Substitutions in a minibinder against a Carboxydothermus nucleotidyltransferase domain protein

The target is a nucleotidyltransferase domain protein from Carboxydothermus.

Target sequence: MVPYSEKDIIEQREWLKKRQKRQEEEQKILREEALSKAQEIAEFIREKYGVKDVYLFGSLADENAFFTPISDIDIFIAGKIEGSFFKLVAECVDLAVPFQVHIVLEEDAPASLVEKVYREGKKL

Starting binder sequence: DEDEEEDESIDEILEEIYNRPDPESPALRRLVARLDDRQARRLVNRAWRAGDRVLIAIYRLIQAAAAQ

Modelled complex:
């Protein structure tokens, strides 16, 4: 086994630090874009589907969670919608591009999720 | 029972998508297009637990059905 030199160890640590800092900045930019999309989606749902309150949950609602290019925008709709769920989904998918979106209606959600959203979710 | 029949229909869709998540499949498009809103919401909630690949395909199938 060939031992690592002190110079090799230092260079590897510096490279990892630079990579981590770059990844953190990219994550921040993606998170800001996803939050903007989430707000647009919420305004659309309230206006077109007669909903008063829309919440964000999941990793996007948690400032300490990682948000990656494959992360979902997790939307919780309080109460009942007026209109077609099919059409709501189709329009939200288009608005969310390039992000994935997951739509949960309160009446369909498990009680534990409902409680968590009202406790920790971000009202949009 | 009606709940068991709904689960069987949703289970059929999930099984097909899990093996081949193809939102362009005419068979899957026909199956999804026959769902009512309640069934579609249950499908989405089940697809969330099945994984990202499946969920993406389900949303694309729903989007295609809505274009009808």

Every structure and outcome here reflects how a computer model sees the interface, and none is a laboratory measurement.

In the first step, swap in D37E and Q63A and the binder is predicted to end up weaker than the starting design. Asp37, in the binder's third helix, lies against the target's Ser84 and Phe85 and hydrogen bonds to the Phe85 backbone. Gln63, in the fourth helix, rests on the target's Ala90 and Val93 and hydrogen bonds to Asp94. The variant cannot be placed reliably on the target. Glutamate may overreach the first hydrogen bond, and alanine cannot form the second, but their effects are not separable here. The starting design stays.

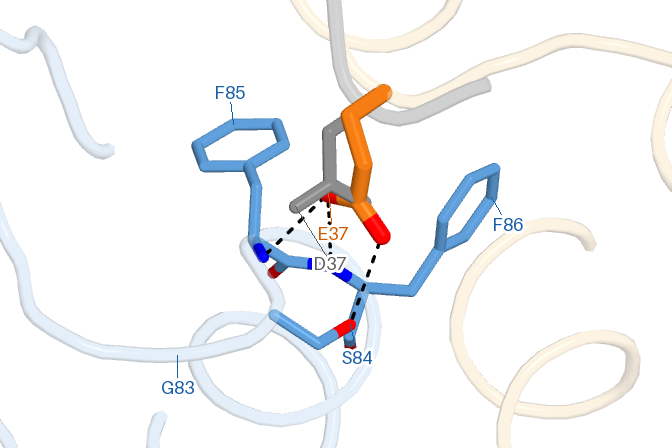
D37E beside the target's Ser84, Phe85 and Phe86, with the old side chain in gray, the new one in orange and target residues in blue. Here and below, any dashes link polar atoms that lie close in one sampled model; the text follows the consensus of the predictions, so the two can differ.

The second step makes Y59W and A66S, and the predicted effect on binding, judged against the best design so far, is a large reduction. Both positions are in the binder's fourth helix. Tyr59 contacts the target's Val89, Val93, Val101 and His102 and hydrogen bonds to the Ile103 backbone, while Ala66 meets Phe86. No dependable arrangement emerges for the variant. Tryptophan may be too bulky for the site, or serine too polar beside an aromatic ring. Neither is kept.

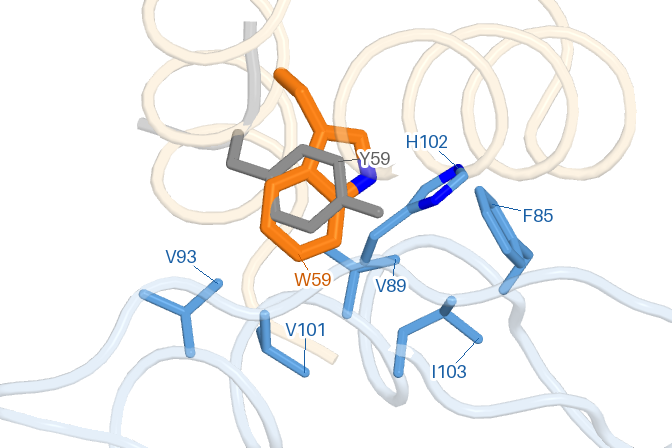
Y59W, laid onto the earlier design's pose, with the target's Val89, Val93, Val101, His102 and Ile103.

Next come D37F and R41Y, whose computed effect on binding is strongly negative. The binder's Arg41, a helical turn beyond Asp37, does two jobs: it lies along the target's Phe85, Leu105 and Asp108, and it forms salt bridges with Glu107 and Asp108. Aromatic replacements give up both that positive charge and the hydrogen-bonding side chain at 37. Either loss could explain why the variant's position is uncertain, and both substitutions are dropped.

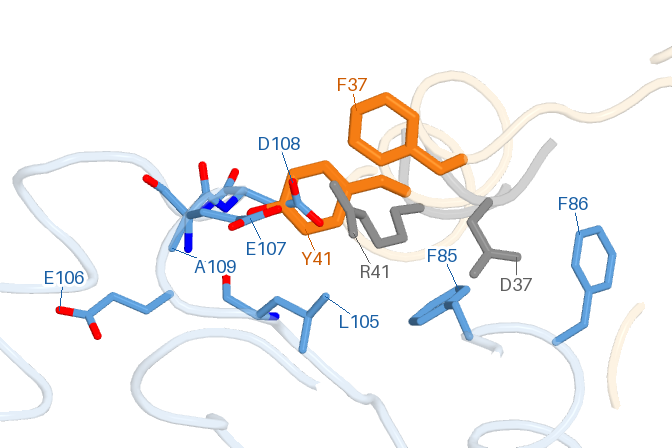
R41Y and D37F, laid onto the earlier design's pose, near the target's Phe85, Leu105, Glu107 and Asp108.

A40G leaves the binder's predicted hold on the target much looser than that of the best design so far. Ala40, in the third helix, nestles against the target's Phe85 and Phe86, and with glycine there the complex is no longer well defined. Glycine removes the methyl group that meets these rings and also makes a helix less stable, so both effects probably contribute. Alanine stays.

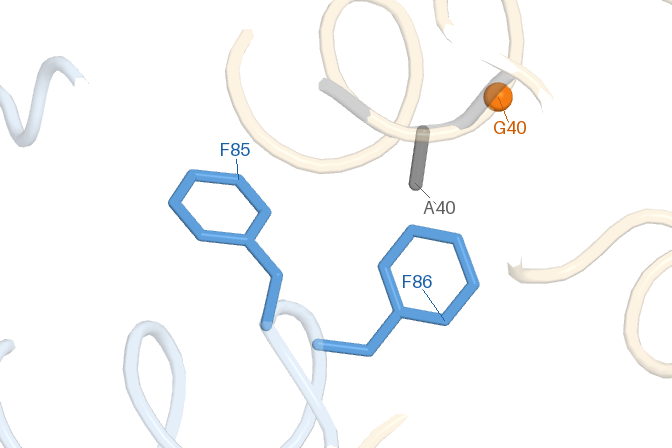
A40G next to the target's Phe85 and Phe86.

After R41P, modelled binding is far worse than that of the best design so far. Proline cannot replace the binder arginine's salt bridges to the target's Glu107 and Asp108. It also lacks the backbone NH that a helix needs, so the failure to find a trustworthy placement may reflect a distorted third helix as well as lost charge. Arg41 is retained.

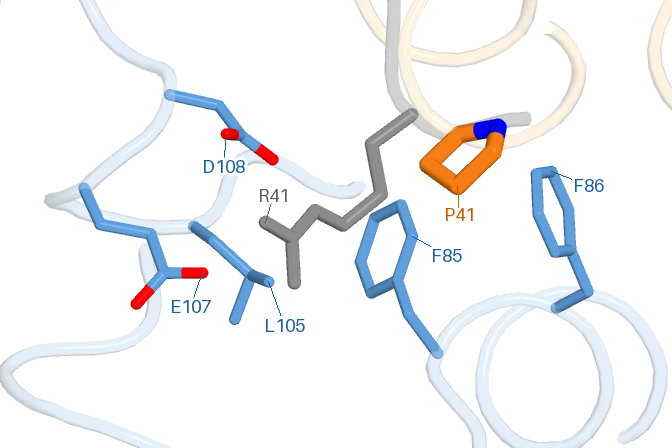
R41P with the target's Phe85, Leu105, Glu107 and Asp108.

Swap in D36Q and V44P and the binder is expected to end up much weaker. Asp36, in the loop before the binder's third helix, only grazes the target's Phe86, whereas Val44, within that helix, sits against Phe85. The variant has no clear way of docking. Proline in mid-helix is the likelier culprit, although this step does not isolate it. The pair is discarded.

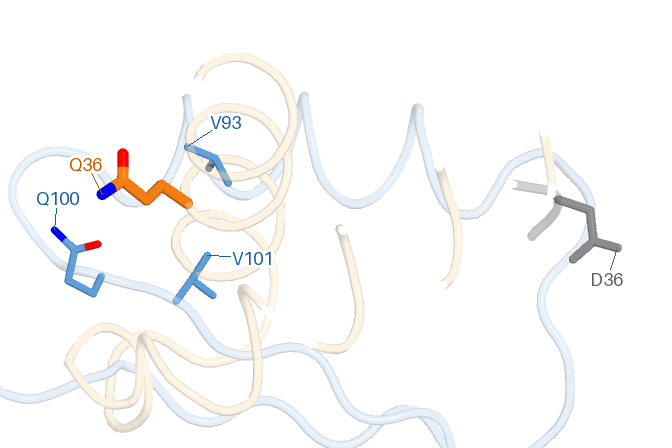
D36Q, laid onto the earlier design's pose, with the target's Val93, Gln100 and Val101.

The following step combines L35K and L55H, and against the best design so far the predicted effect is a large reduction in binding. The binder's Leu35, in the loop, just brushes the target's Phe86, and Leu55, in the fourth helix, is only marginally in touch with Asp72. Such faint contacts do not explain why the variant cannot be positioned with confidence. The leucines may instead support the binder's own fold, and both remain.

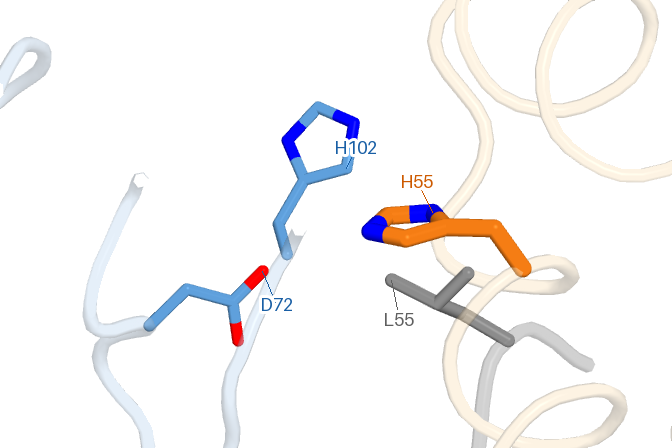
L55H near the target's Asp72 and His102.

The computed effect of L35Y on binding is strongly negative. Here the binder's loop leucine changes alone, and its light contact with the target's Phe86 gives way to an unresolved complex. Position 35 therefore matters more than that contact suggests, perhaps because leucine's particular shape sets the loop leading into the third helix. Tyrosine is not adopted.

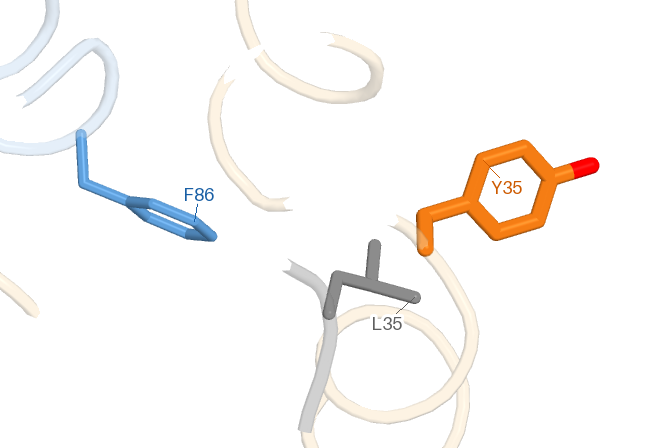
L35Y, laid onto the earlier design's pose, beside the target's Phe86.

Y59F leaves the predicted hold on the target tighter than that of the best design so far. Without its hydroxyl, the binder's ring loses the hydrogen bond to the target's Ile103 backbone, along with its contacts to Val93 and Val101. It keeps Val89 and His102 and now rests against Ile103, while the binder's Trp48 gains a contact with Val104. A buried hydroxyl must repay the cost of leaving water, and this largely nonpolar site seems better served by a plain ring. Y59F is carried forward.

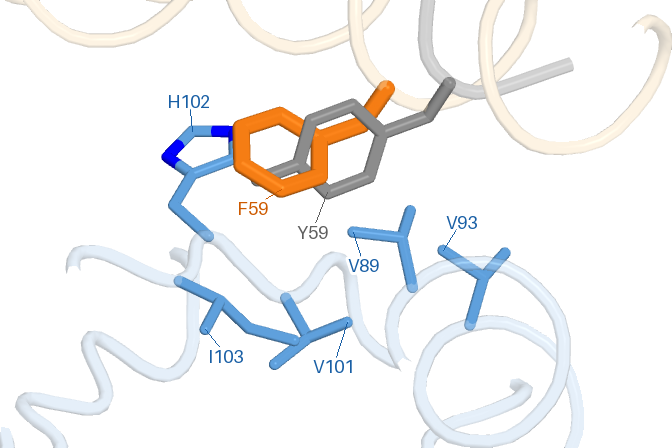
Y59F among the target's Val89, Val93, Val101, His102 and Ile103.

With D37E made alone, predicted binding is far worse than that of the best design so far, which now carries Phe59. The charge is unchanged, yet the binder's contacts with the target's Ser84 and Phe85 give way to an uncertain placement. The hydrogen bond to the Phe85 backbone probably depends on aspartate's short reach, which would also fit the earlier variants with glutamate or phenylalanine here. Asp37 stays.

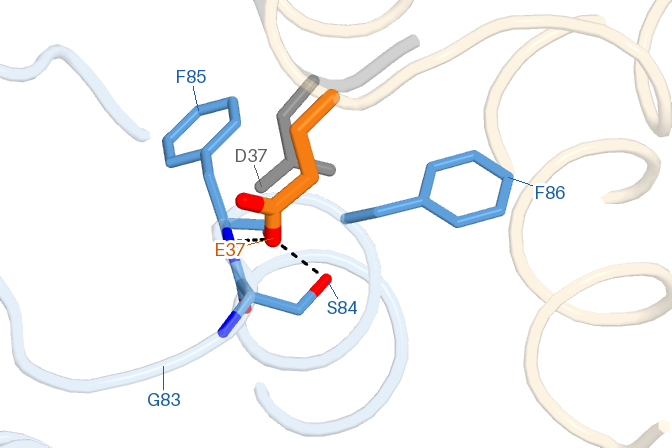
D37E with the target's Gly83, Ser84, Phe85 and Phe86.

Swap in D36S and N45A and the binder is predicted to end up much stronger. Its Ser36 skims the target's Phe86 as aspartate did, and Ala45, in the third helix, meets Asp108 as asparagine did, so the contacts do not explain the gain. Alanine favors helices more than asparagine does, and serine can cap the start of a helix while removing a negative charge from a binder that faces acidic residues. Either could help, and both are carried forward.

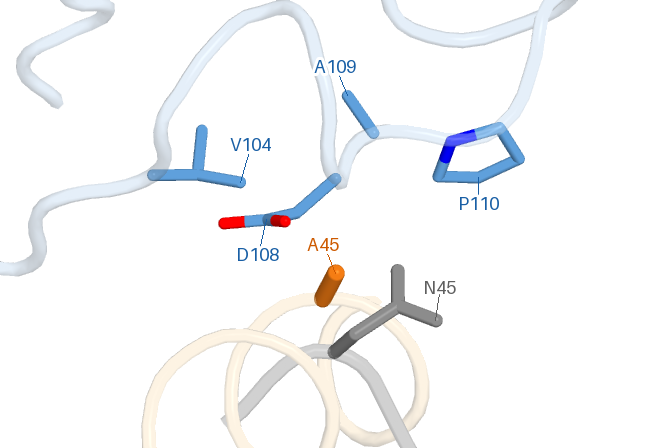
N45A near the target's Val104, Asp108, Ala109 and Pro110.

The modelled effect of A65G, judged against this new best design so far, is a large reduction in binding. Ala65, near the end of the binder's fourth helix, touches the target's Phe86, whereas glycine keeps no consistent contact with the target. As at position 40, losing a methyl group probably costs both nonpolar contact and helix stability. Alanine is kept.

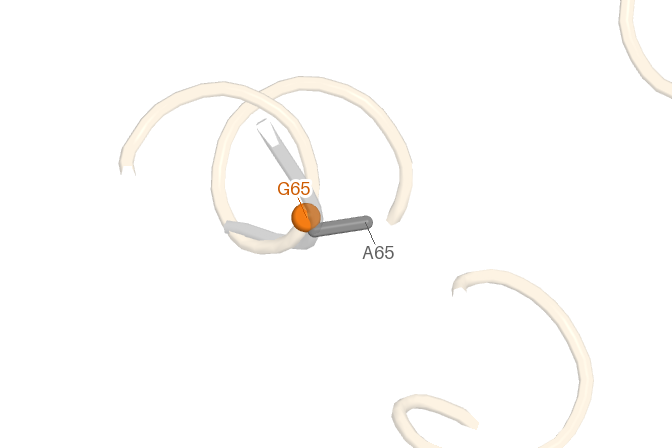
A65G, with the old binder laid onto the new pose and no target residue close enough to be drawn.

For V44L, the predicted effect on binding is strongly negative. The binder's Val44 fits against the target's Phe85, but the leucine variant has no reliable docked position. Leucine is also hydrophobic and, unlike the earlier proline, suits a helix well. The likely problem is shape, with the longer side chain crowding a space that valine fills. Val44 remains.

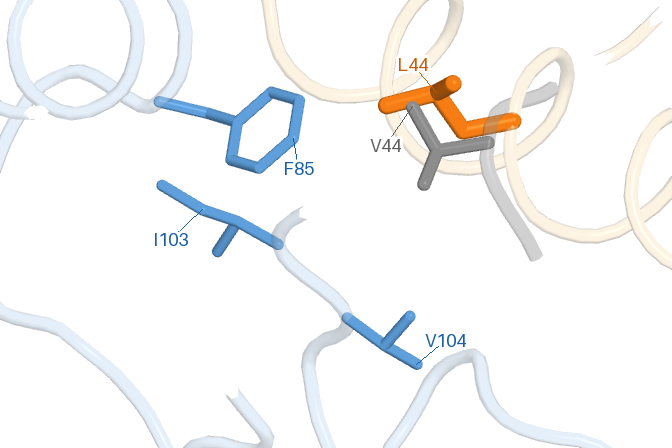
V44L beside the target's Phe85, Ile103 and Val104.

Together, R41K and L55I leave the expected hold much looser than that of the best design so far, and the variant's placement is uncertain. Lysine keeps the binder's positive charge, but lacks the broad guanidinium group with which Arg41 engages the target's Glu107 and Asp108. The binder's Leu55 by now lies against the target's His102, and isoleucine, which branches closer to the backbone, may fit there less well. Neither can be singled out, and neither is kept.

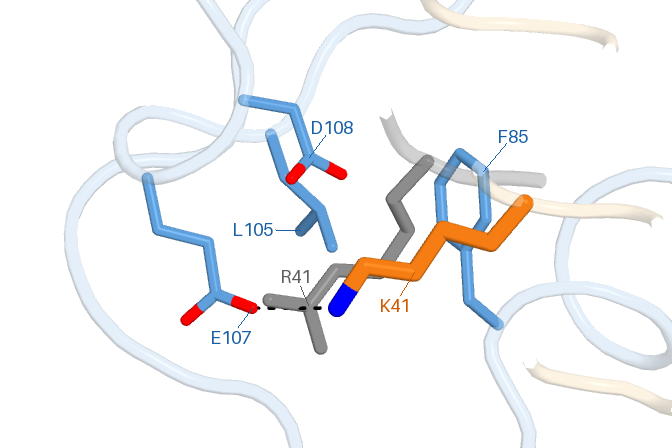
R41K with the target's Phe85, Leu105, Glu107 and Asp108.

After L55F, predicted binding is worse than that of the best design so far. The binder's new phenylalanine contacts the target's His102 just as leucine does, so the contacts offer no explanation. A preference for leucine's size and shape would fit this result and the earlier paired variants with histidine and isoleucine. Leu55 stays.

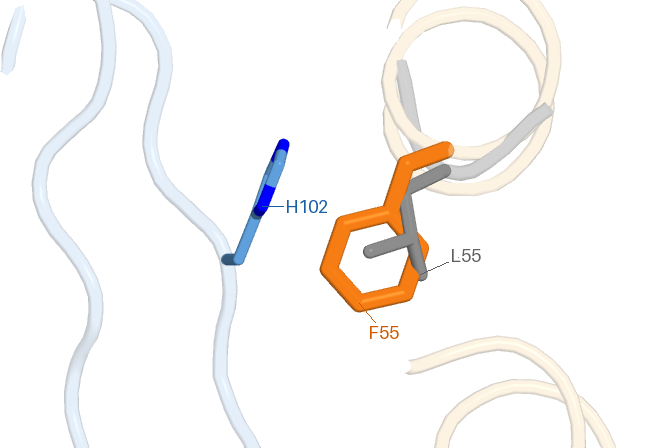
L55F against the target's His102.

Swap in L35I and F59Y and the binder is computed to end up much weaker. The first alters the binder's loop residue at the edge of the target's Phe86, and the second restores the hydroxyl to the ring that meets Val89, His102 and Ile103. No convincing complex results. This agrees with the earlier preferences for Leu35 and Phe59, though each substitution's share is unknown. Both are set aside.

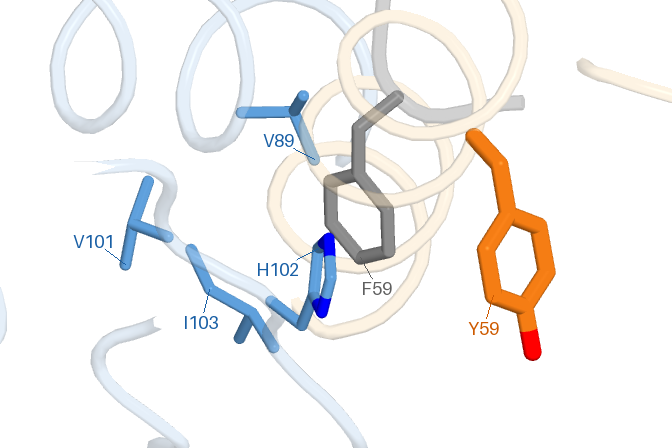
F59Y, laid onto the earlier design's pose, with the target's Val89, Val101, His102 and Ile103.

The predicted effect of R49F on binding, judged against the best design so far, is an improvement. Arg49, in the loop after the binder's third helix, hydrogen bonds to the target's Ser112. Phenylalanine gives that up and makes only glancing contact with Leu113. A nonpolar neighbor may suit that leucine, and an exposed hydrogen bond is often worth little, but so light a contact does not fully explain the gain. R49F is kept.

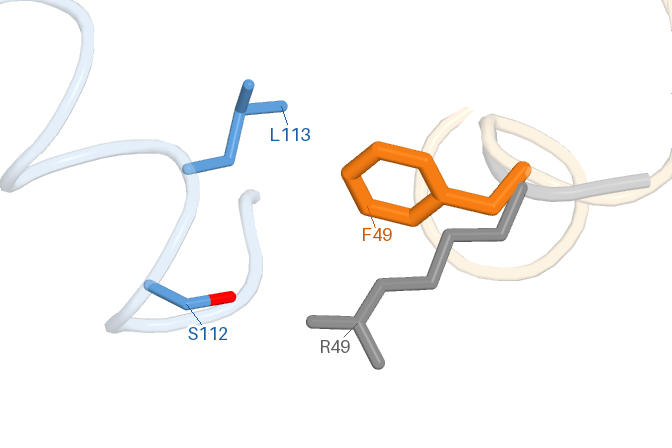
R49F near the target's Ser112 and Leu113.

The best design overall carries D36S, N45A, R49F and Y59F. It is predicted to bind far better than the starting design, with a confidently modelled interface.

Final binder sequence: DEDEEEDESIDEILEEIYNRPDPESPALRRLVARLSDRQARRLVARAWFAGDRVLIAIFRLIQAAAAQ

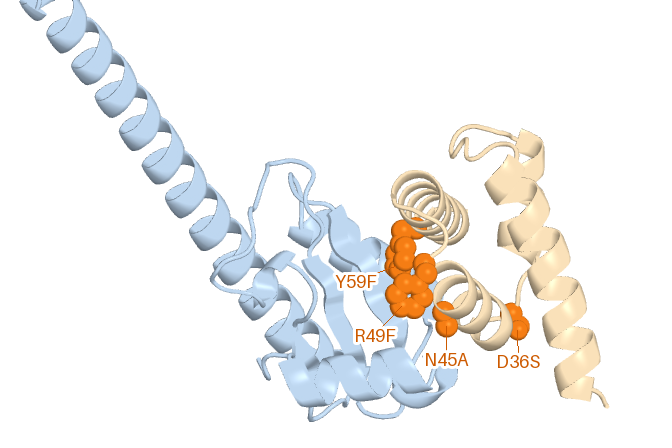
The whole final complex, with the target in pale blue, the binder in pale orange and the side chains that differ from the start as orange spheres.

For this target, the predictions favor close nonpolar packing around its Phe85, Phe86 and Val89. The binder supplies small side chains at Ala40, Val44, Ala65 and Ala66, together with Ile62 and the plain aromatic ring of Phe59. Leu55 meets the target's His102, and Trp48, never varied, spreads across the target's Phe57, Asp74, His102, Ile103, Val104 and Leu113.

The favored polar anchors on the binder are a short aspartate at 37 for the target's Phe85 backbone and an arginine at 41 for Glu107 and Asp108. Gln63 holds a hydrogen bond to the target's Asp94, though it is never tested alone. At the binder's margins, the predictions favor leucine at 35, phenylalanine at 49, and serine at 36 paired with alanine at 45.

They argue against glycine or proline in the contacting helices, larger side chains at 37, 44 and 55, and a hydroxyl on the ring at 59. Even substitutions that look conservative, such as D37E and V44L, can carry a large predicted cost.